# Substitutions in a minibinder against a helix-turn-helix regulator

The binder covers a surface of helices and loops on a helix-turn-helix transcriptional regulator from Pseudomonadota. Phenylalanine, leucine and proline side chains form a nonpolar patch there, bordered by polar residues and a glycine-containing turn.

Target sequence: IEAGIVERVRAALLELIPGGLATAEDVARSLAISKRTLQRRLGEEGASFKAVLADVRERLAWHYLDRSDLPYSQIAFLLGYQDPNSFFRAFSTWTGMTPDAARTRATR

Starting binder, 75 residues: SEELEREIERIVEEFARELRAEFGGADPATIERVIEEFRSMLRAAPRLASGKKPKRLMERMMKWGRAELRRPPSQ

A model of the two together, with the target as the first chain:
Amino acid sequence: IEAGIVERVRAALLELIPGGLATAEDVARSLAISKRTLQRRLGEEGASFKAVLADVRERLAWHYLDRSDLPYSQIAFLLGYQDPNSFFRAFSTWTGMTPDAARTRATR
Amino acid sequence: SEELEREIERIVEEFARELRAEFGGADPATIERVIEEFRSMLRAAPRLASGKKPKRLMERMMKWGRAELRRPPSQ
């Protein structure tokens, strides 16, 4: 059974995010469909591209914070952000905490 | 795997070559630190080494490297 569009988008984002190719246009191109078709199919599964991207980024953030001592600037790079402050703001929005607080909880 | 490690080192060597060409006058120890930081990132996210857009990745890495070379050393 083939994966639905949300899972296909997640898989594409894991490959595209660190290269800075995390727009709906980039993902649609990777899946060989139009942006319109991508948005429609996501809507049929109750999702939006923005929401799927945020979810993938949050899951990756926890992965790197839990599994490494990487500086936050490097984590921001791996998540496809242009600068660390954008990462800090997004992480606070997703979790309500700073990356430092999250890393302390993940690493003891 | 050995194939992944070889690909990681190939990408790191290309980054190092580009960085030294652009910033040959910078402190060599600082350049080496930036290269090692990038190697660490690739090892933490090995999918980068097998990605579909190597030119786009190199452009992003150089932008990051320029910013790192301008950042004060951490205490």
């Amino acid at each position: 059974i083939e994966a639905g569009i949300v899972e296909r988008v997640r898989a594409a984002l894991l490959e595209l995010i660190p290269g800075g190719l995390a727009t709906a246009e980039d993902v649609a191109r990777s899946l060989a469909i139009s942006k319109r078709t991508l948005q429609r199919r996501l809507g049929e599964e109750g999702a939006s591209f923005k929401a799927v991207l945020a979810d993938v980024r949050e899951r990756l953030a926890w992965h790197y914070l839990d599994r490494s001592d990487l500086p936050y600037s490097q984590i921001a790079f791996l998540l496809g952000y242009q600068d660390p402050n954008s990462f800090f703001r997004a992480f606070s929005t997703w979790t309500g905490m700073t990356p430092d607080a999250a890393r302390t909880r993940a690493t003891r | 795997s050995e194939e992944l490690e070889r690909e990681i080192e190939r990408i790191v060597e290309e980054f190092a070559r580009e960085l030294r060409a652009e910033f040959g006058g910078a402190d060599p120890a600082t350049i080496e630190r930036v290269i090692e930081e990038f190697r660490s990132m690739l090892r933490a996210a090995p999918r980068l080494a097998s990605g579909k857009k190597p030119k786009r990745l190199m452009e992003r890495m150089m932008k990051w490297g320029r910013a790192e070379l301008r950042r004060p050393p951490s205490q």

All structures and outcomes here are predictions from a structural model, plausible but untested by experiment. Each variant carries substitutions in the binder and is compared with the baseline, the best design up to that point.

## Variant 1: R60I and R71N

Binder Arg60, on helix 3, hydrogen-bonds to the backbone of target Pro18, Phe77 and Tyr81. Binder Arg71, in a loop, has no lasting contact. Predicted affinity falls sharply, and the variant cannot be placed reliably on the target. Isoleucine's side chain cannot donate hydrogen bonds, which makes R60I the likelier cause.

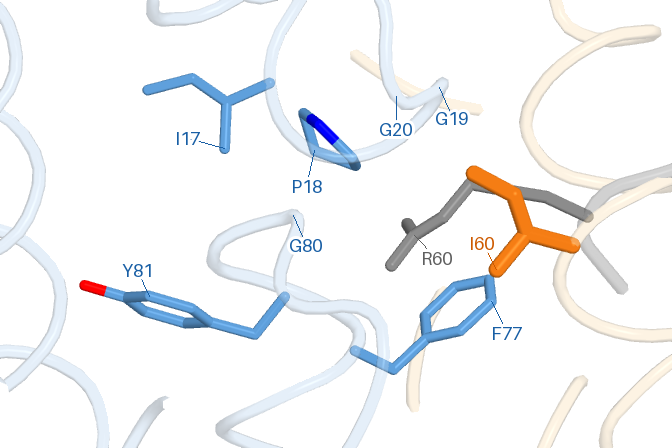
R60I overlaid on the baseline pose, with the old side chain gray, the new one orange, and target residues including Pro18, Phe77 and Tyr81 blue. These views use one predicted model apiece and draw its polar contacts as dashes; the description keeps to bonds found in a majority of the models.

## Variant 2: A45W and R60S

Binder Ala45, in a loop, rests on target Tyr64 and Leu78, while binder Arg60 bonds to the target backbone. The variant underperforms in silico, and its position is uncertain. Serine is probably too short to replace arginine, and tryptophan may crowd the loop.

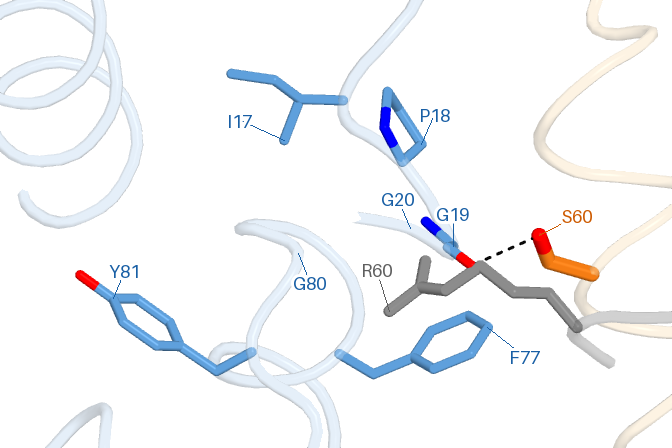
R60S beside target Pro18, Gly19, Phe77 and Tyr81.

## Variant 3: M41L and W64R

Binder Met41, on helix 2, lies against target Gln74, Phe77 and Leu78; binder Trp64, on helix 3, shares Gln74 and Phe77. Predicted affinity is essentially unchanged, so the baseline stays. Leu41 keeps methionine's partners and Arg64 keeps only target Phe77. Binder Arg47 and Lys53 gain salt bridges to target Glu15, perhaps offsetting Arg60's lost bond to target Tyr81.

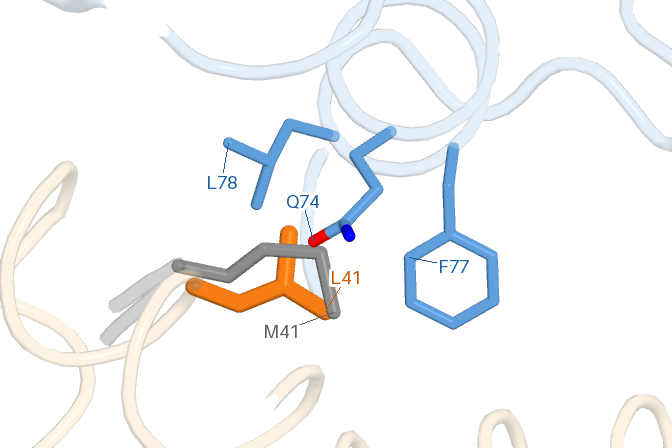
M41L with target Gln74, Phe77 and Leu78.

## Variant 4: A45G and R71Q

Binder Ala45 touches target Tyr64 and Leu78, whereas binder Arg71 has no regular partner. The variant performs about as well as the baseline in silico and is not kept. The binder shifts, Gly45 only grazes target Tyr64, and binder Met61 reaches target Phe77. Alanine's methyl group appears dispensable.

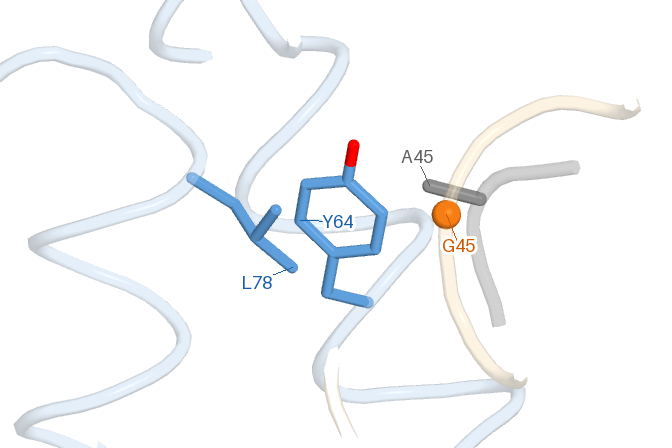
A45G near target Tyr64 and Leu78.

## Variant 5: E37K and R60F

Binder Glu37, on helix 2, brushes target Gln74. Binder Arg60, besides its hydrogen bonds, lies along target Gly19, Gly20 and Gly80. This pair is predicted to destabilize the complex, and no dependable arrangement emerges. Phenylalanine is flat, like arginine's tip, but lacks its charge and hydrogen-bond donors, which may explain the loss.

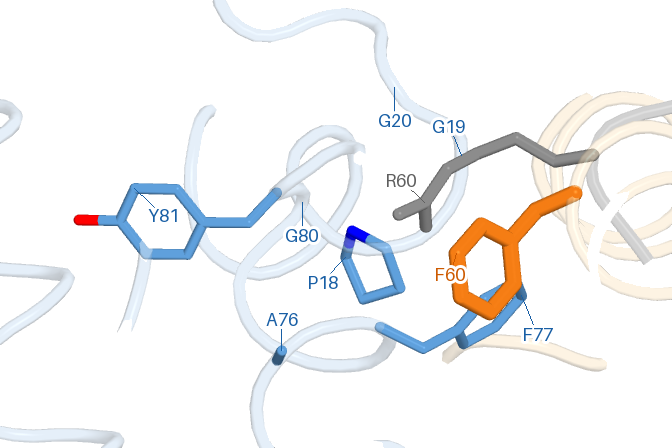
R60F overlaid on the baseline pose, among target Pro18, Gly20, Phe77 and Tyr81.

## Variant 6: M41I and R56K

Binder Met41 covers target Gln74, Phe77 and Leu78. Binder Arg56, on helix 3, bonds to the backbone of target Gly19 and Gly20 and touches Leu21. Predicted affinity holds roughly level, and the baseline is retained. Ile41 has the same partners as before, while Lys56 keeps only target Leu21. The lost bonds may be expendable, or offset as binder Trp64 reaches target Ala76, Gln82 and Asp83.

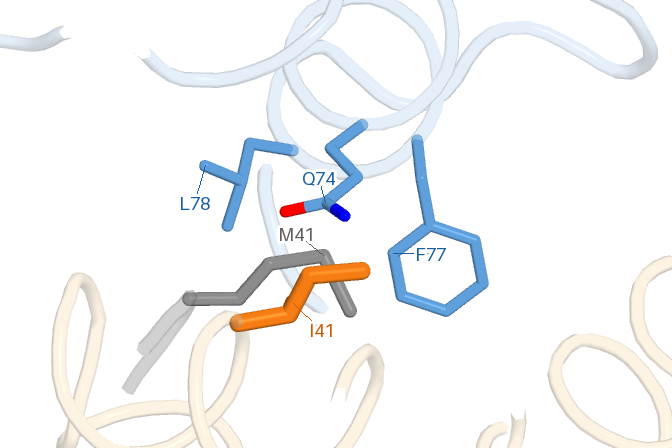
M41I with target Gln74, Phe77 and Leu78.

## Variant 7: L48Y and R60V

Binder Leu48, in a loop, sits against target Pro18 and Leu78, and binder Arg60 also engages Pro18. The result is a much poorer predicted binder with no trustworthy placement. Valine's short, nonpolar side chain cannot supply arginine's bonds, though the bulkier Tyr48 could contribute too.

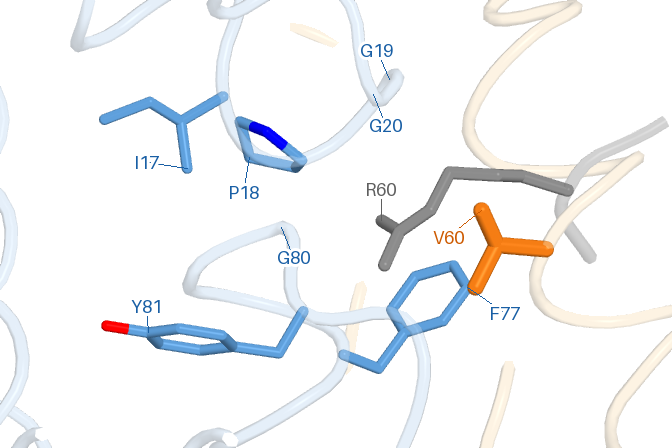
R60V overlaid on the baseline pose, near target Pro18, Phe77 and Tyr81.

## Variant 8: K52Y and R60Q

Binder Lys52, on helix 3, skims target Glu15, while binder Arg60 links separate stretches of target backbone. The variant underperforms badly in silico, leaving its contacts unresolved. Glutamine can donate hydrogen bonds but is shorter and neutral, so polarity alone may be insufficient at position 60.

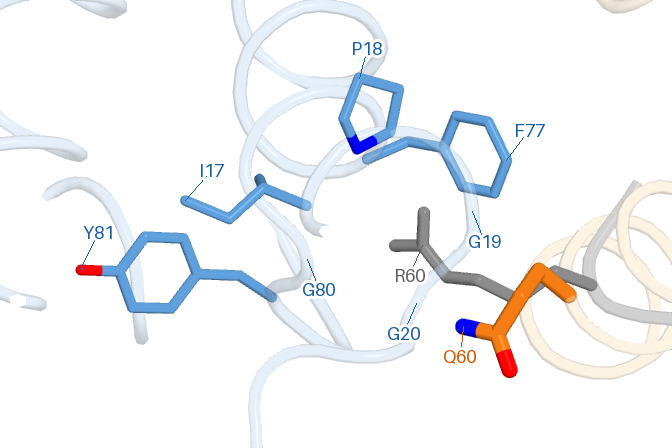
R60Q beside target Pro18, Gly20, Phe77 and Tyr81.

## Variant 9: E5R and W64Y

Binder Glu5, on helix 1, has no persistent target contact; binder Trp64 meets target Gln74 and Phe77. Predicted affinity rises, and both substitutions enter the baseline. Binder Tyr64 keeps target Phe77, which binder Met61 now also touches, and binder Glu37 settles against target Gln74. The smaller ring may let its neighbours approach. Arg5 remains unengaged, but its contribution cannot be excluded.

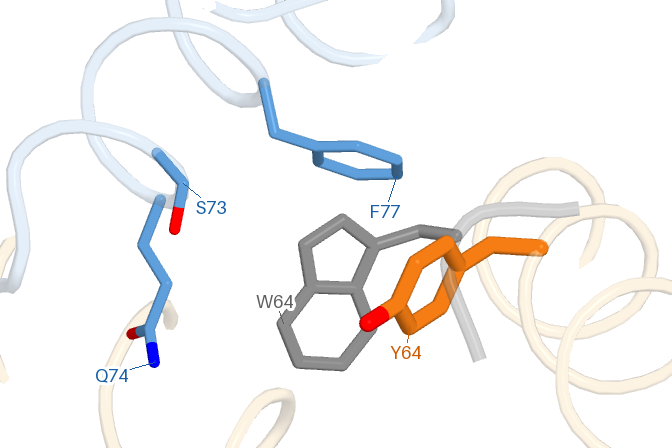
W64Y with target Ser73, Gln74 and Phe77.

## Variant 10: M41L and A49F

Binder Met41 contacts target Gln74, Phe77 and Leu78, while the binder's loop residue Ala49 has no steady partner. The pair is predicted to destabilize the complex severely, and the binder's position becomes unclear. Since M41L is tolerated in variant 3, the bulky Phe49 is a suspect, although the baseline has also changed.

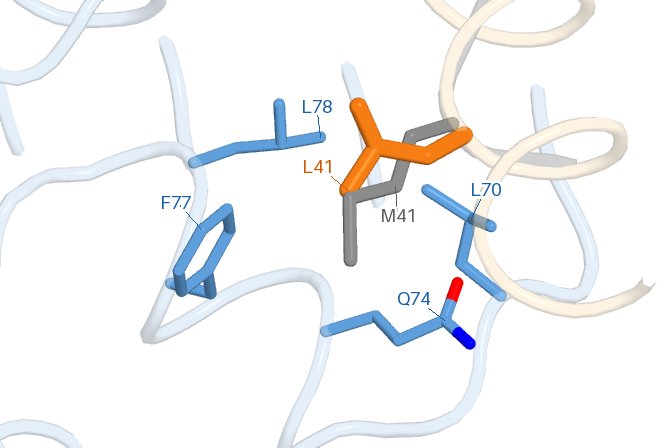
M41L among target Leu70, Gln74, Phe77 and Leu78.

## Variant 11: S40R and A45S

Binder Ser40, on helix 2, scarcely reaches target Leu70 and Gln74; binder Ala45 rests on target Tyr64. This variant outperforms the baseline in silico and replaces it. Arg40 forms a salt bridge with target Asp69 and bonds to its backbone. Ser45 has no stable contact, but binder Ala44 and Pro46 engage target His63. A long, positive side chain reaching an acidic loop plausibly explains the gain, though neither substitution is tested alone.

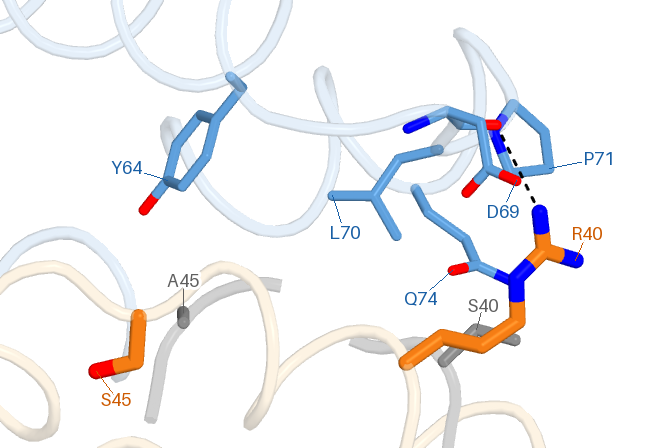
S40R and A45S with target Tyr64, Asp69, Leu70 and Gln74.

## Variant 12: K53D and R56Y

Binder Lys53, on helix 3, lightly touches target Glu15. Binder Arg56 now makes a backbone hydrogen bond with that glutamate and lies against target Leu16 and Leu21. Predicted affinity falls steeply. The binder shifts, Tyr56 bonds to target Gln82, Asp53 is unengaged, and Arg40 loses target Asp69. Repulsion between Asp53 and target Glu15 may encourage the move.

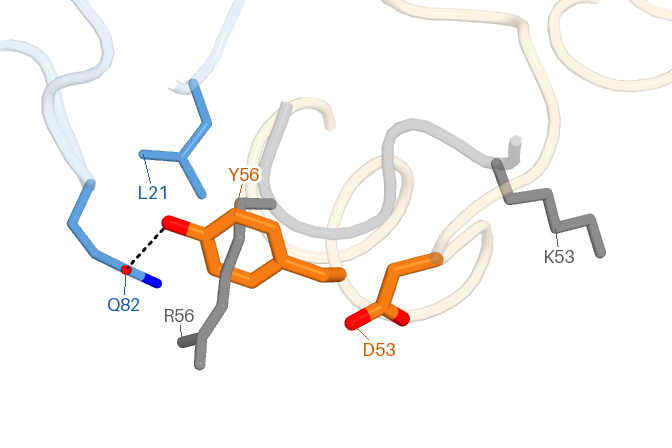
R56Y and K53D with target Leu21 and Gln82, the baseline binder overlaid on the new pose.

## Variant 13: M41L and R47K

Binder Met41 sits on target Gln74, Phe77 and Leu78. Binder Arg47, in a loop, touches target Leu14 and forms a salt bridge with Glu15. The variant is a far poorer predicted binder, with no reliable geometry to explain why such conservative changes matter. M41L features in both this loss and variant 10, so its earlier tolerance may depend on context.

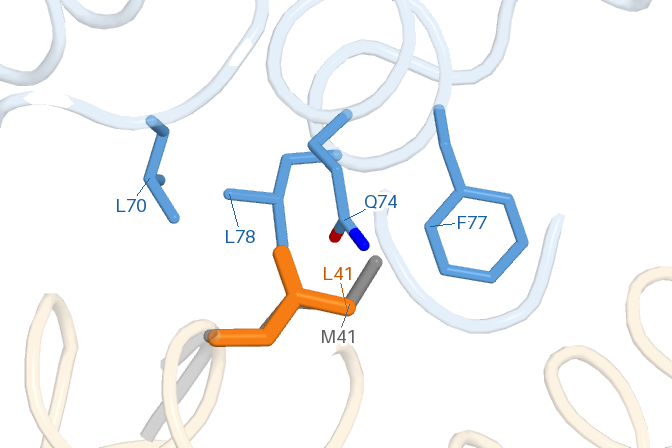
M41L near target Leu70, Gln74, Phe77 and Leu78.

## Variant 14: P46A and L57A

Binder Pro46, in a loop, leans on target His63 and Tyr64; binder Leu57, on helix 3, meets target Pro18 and Leu78. The substitutions are predicted to destabilize the complex greatly. Ala46 disengages, Ala57 retains only target Pro18, and binder Arg47 loses its salt bridge. Reduced nonpolar filling and a looser loop probably outweigh the new contacts made by binder Leu48.

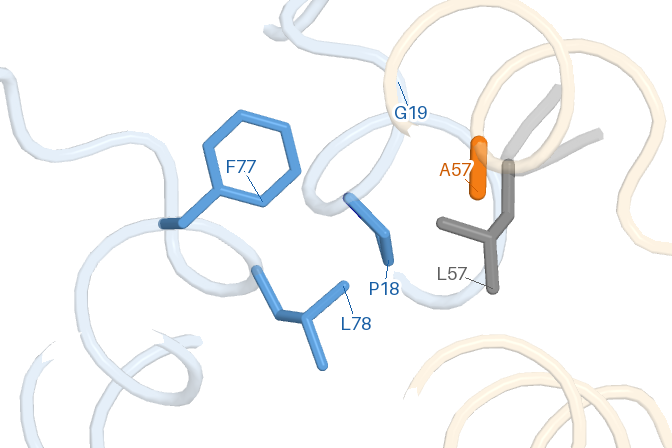
L57A with target Pro18, Gly19, Phe77 and Leu78.

## Variant 15: R56Q and R60N

Binder Arg56 contacts target Glu15, Leu16 and Leu21, and binder Arg60 bonds to the backbone of target Pro18 and Phe77. In silico the variant underperforms by a wide margin and has no convincing placement. Asparagine presumably lacks the necessary reach and charge, consistent with the earlier replacements of Arg60.

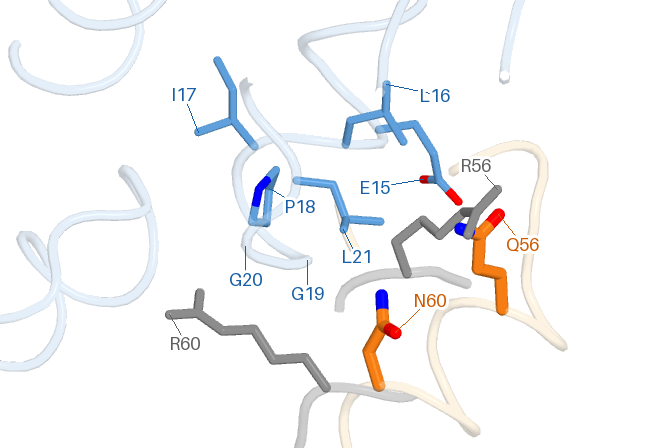
R60N and R56Q overlaid on the baseline pose, along target Glu15 through Leu21.

## Variant 16: E37Y and M41Q

Binder Glu37 makes glancing contact with target Gln74, while binder Met41 covers that residue and target Phe77 and Leu78. A large fall in predicted affinity follows, and the interface is left undefined. Glutamine's amide probably suits the nonpolar patch poorly, though tyrosine's bulk may also interfere.

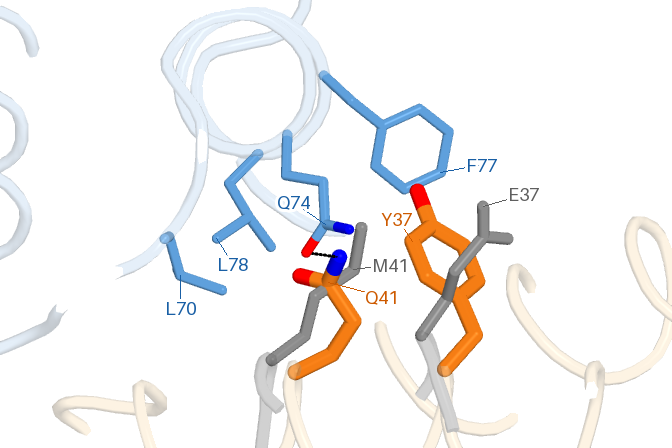
M41Q and E37Y with target Leu70, Gln74, Phe77 and Leu78.

## Variant 17: K53I and G65R

On binder helix 3, Lys53 just reaches target Glu15 and Gly65 has no consistent contact. The variant is a better predicted binder and becomes the baseline. Ile53 lies against target Glu15 and Pro18, while Arg65 stays unengaged. Binder Ser45 replaces Ala44 in bonding to target His63, and binder Leu48 gains target Pro18 and Tyr64. Better nonpolar coverage of Pro18 may help, as may removing a flexible glycine from a helix.

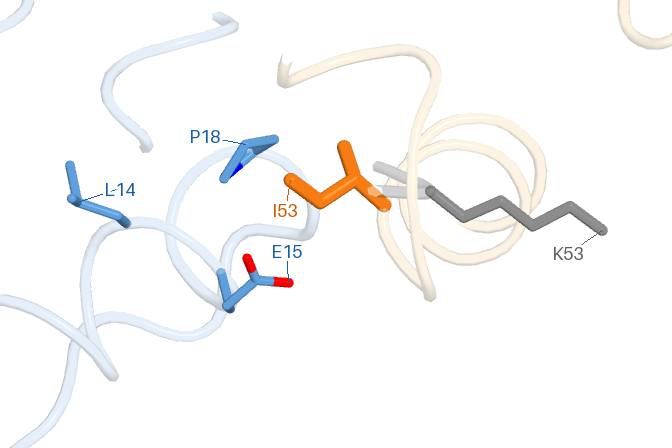
K53I with target Leu14, Glu15 and Pro18, the previous binder overlaid on the new pose.

## Variant 18: I53H and L57K

Binder Ile53 touches target Glu15 and Pro18, and binder Leu57 spans target Pro18, Phe77 and Leu78. Predicted affinity falls far below the baseline. His53 loses steady contact and Lys57 merely brushes target Phe77. The likely cost is placing polar and charged groups where aliphatic side chains covered a hydrophobic surface.

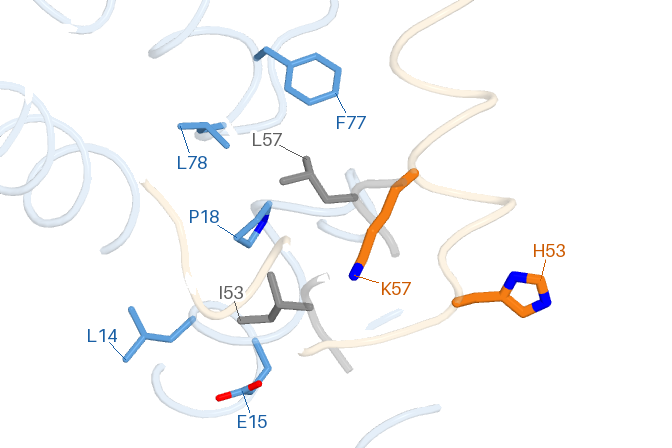
L57K and I53H with target Glu15, Pro18, Phe77 and Leu78.

## Variant 19: A44Q and L57F

Binder Ala44, on helix 2, nestles against target Tyr64 and Leu70; binder Leu57 meets target Pro18, Phe77 and Leu78. This pair underperforms heavily in silico. Phe57 keeps leucine's partners, but Gln44 and binder Leu48 lose target Tyr64, and binder Ser45 switches its bond from target His63 to that tyrosine. The larger side chains may disturb a close fit, though the contacts do not fully explain so large a loss.

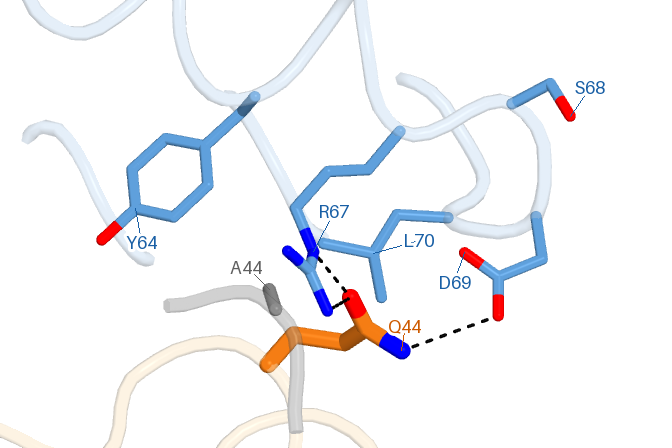
A44Q near target Tyr64, Asp69 and Leu70.

## The resulting design

Variant 17 is the best overall and a far better predicted binder than the starting design, with a confidently modelled interface. It carries E5R, S40R, A45S, K53I, W64Y and G65R.

Final sequence: SEELRREIERIVEEFARELRAEFGGADPATIERVIEEFRRMLRASPRLASGKIPKRLMERMMKYRRAELRRPPSQ

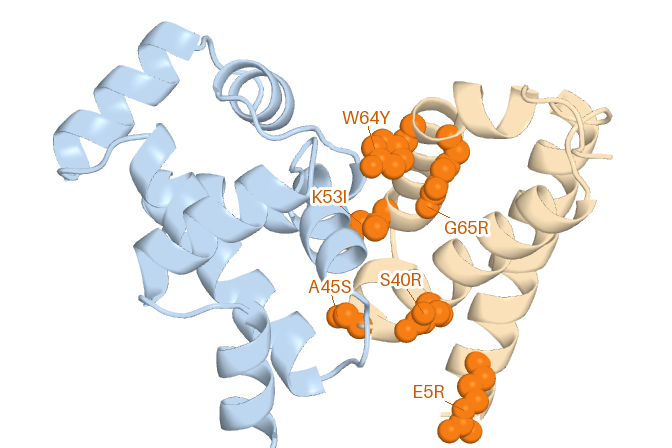
The whole final complex, with the target pale blue, the binder pale orange and the substituted side chains as orange spheres.

## What this target wants from a binder

The predictions favor arginine at binder position 60, where a long, charged donor can bond to the backbone of target Pro18, Phe77 and Tyr81. Every variant replacing it has lower predicted affinity, although each also carries another substitution.

They also favor hydrophobic coverage of target Pro18, Phe77 and Leu78, shared among binder Met41, Leu48, Ile53, Leu57, Met61 and Tyr64. At the rim, the preferred design pairs binder Arg40 with target Asp69 and keeps small side chains at binder positions 44 and 45, near target His63, Tyr64 and Leu70.

Because substitutions come in pairs, the warnings are tentative. The predictions disfavor glutamine at binder position 41, aspartate or histidine at 53, added bulk at 44 or 49, and a much smaller, charged or aromatic residue at 57. They also favor leaving Met41, Pro46 and Arg47 in place, since even modest changes there can accompany large predicted losses.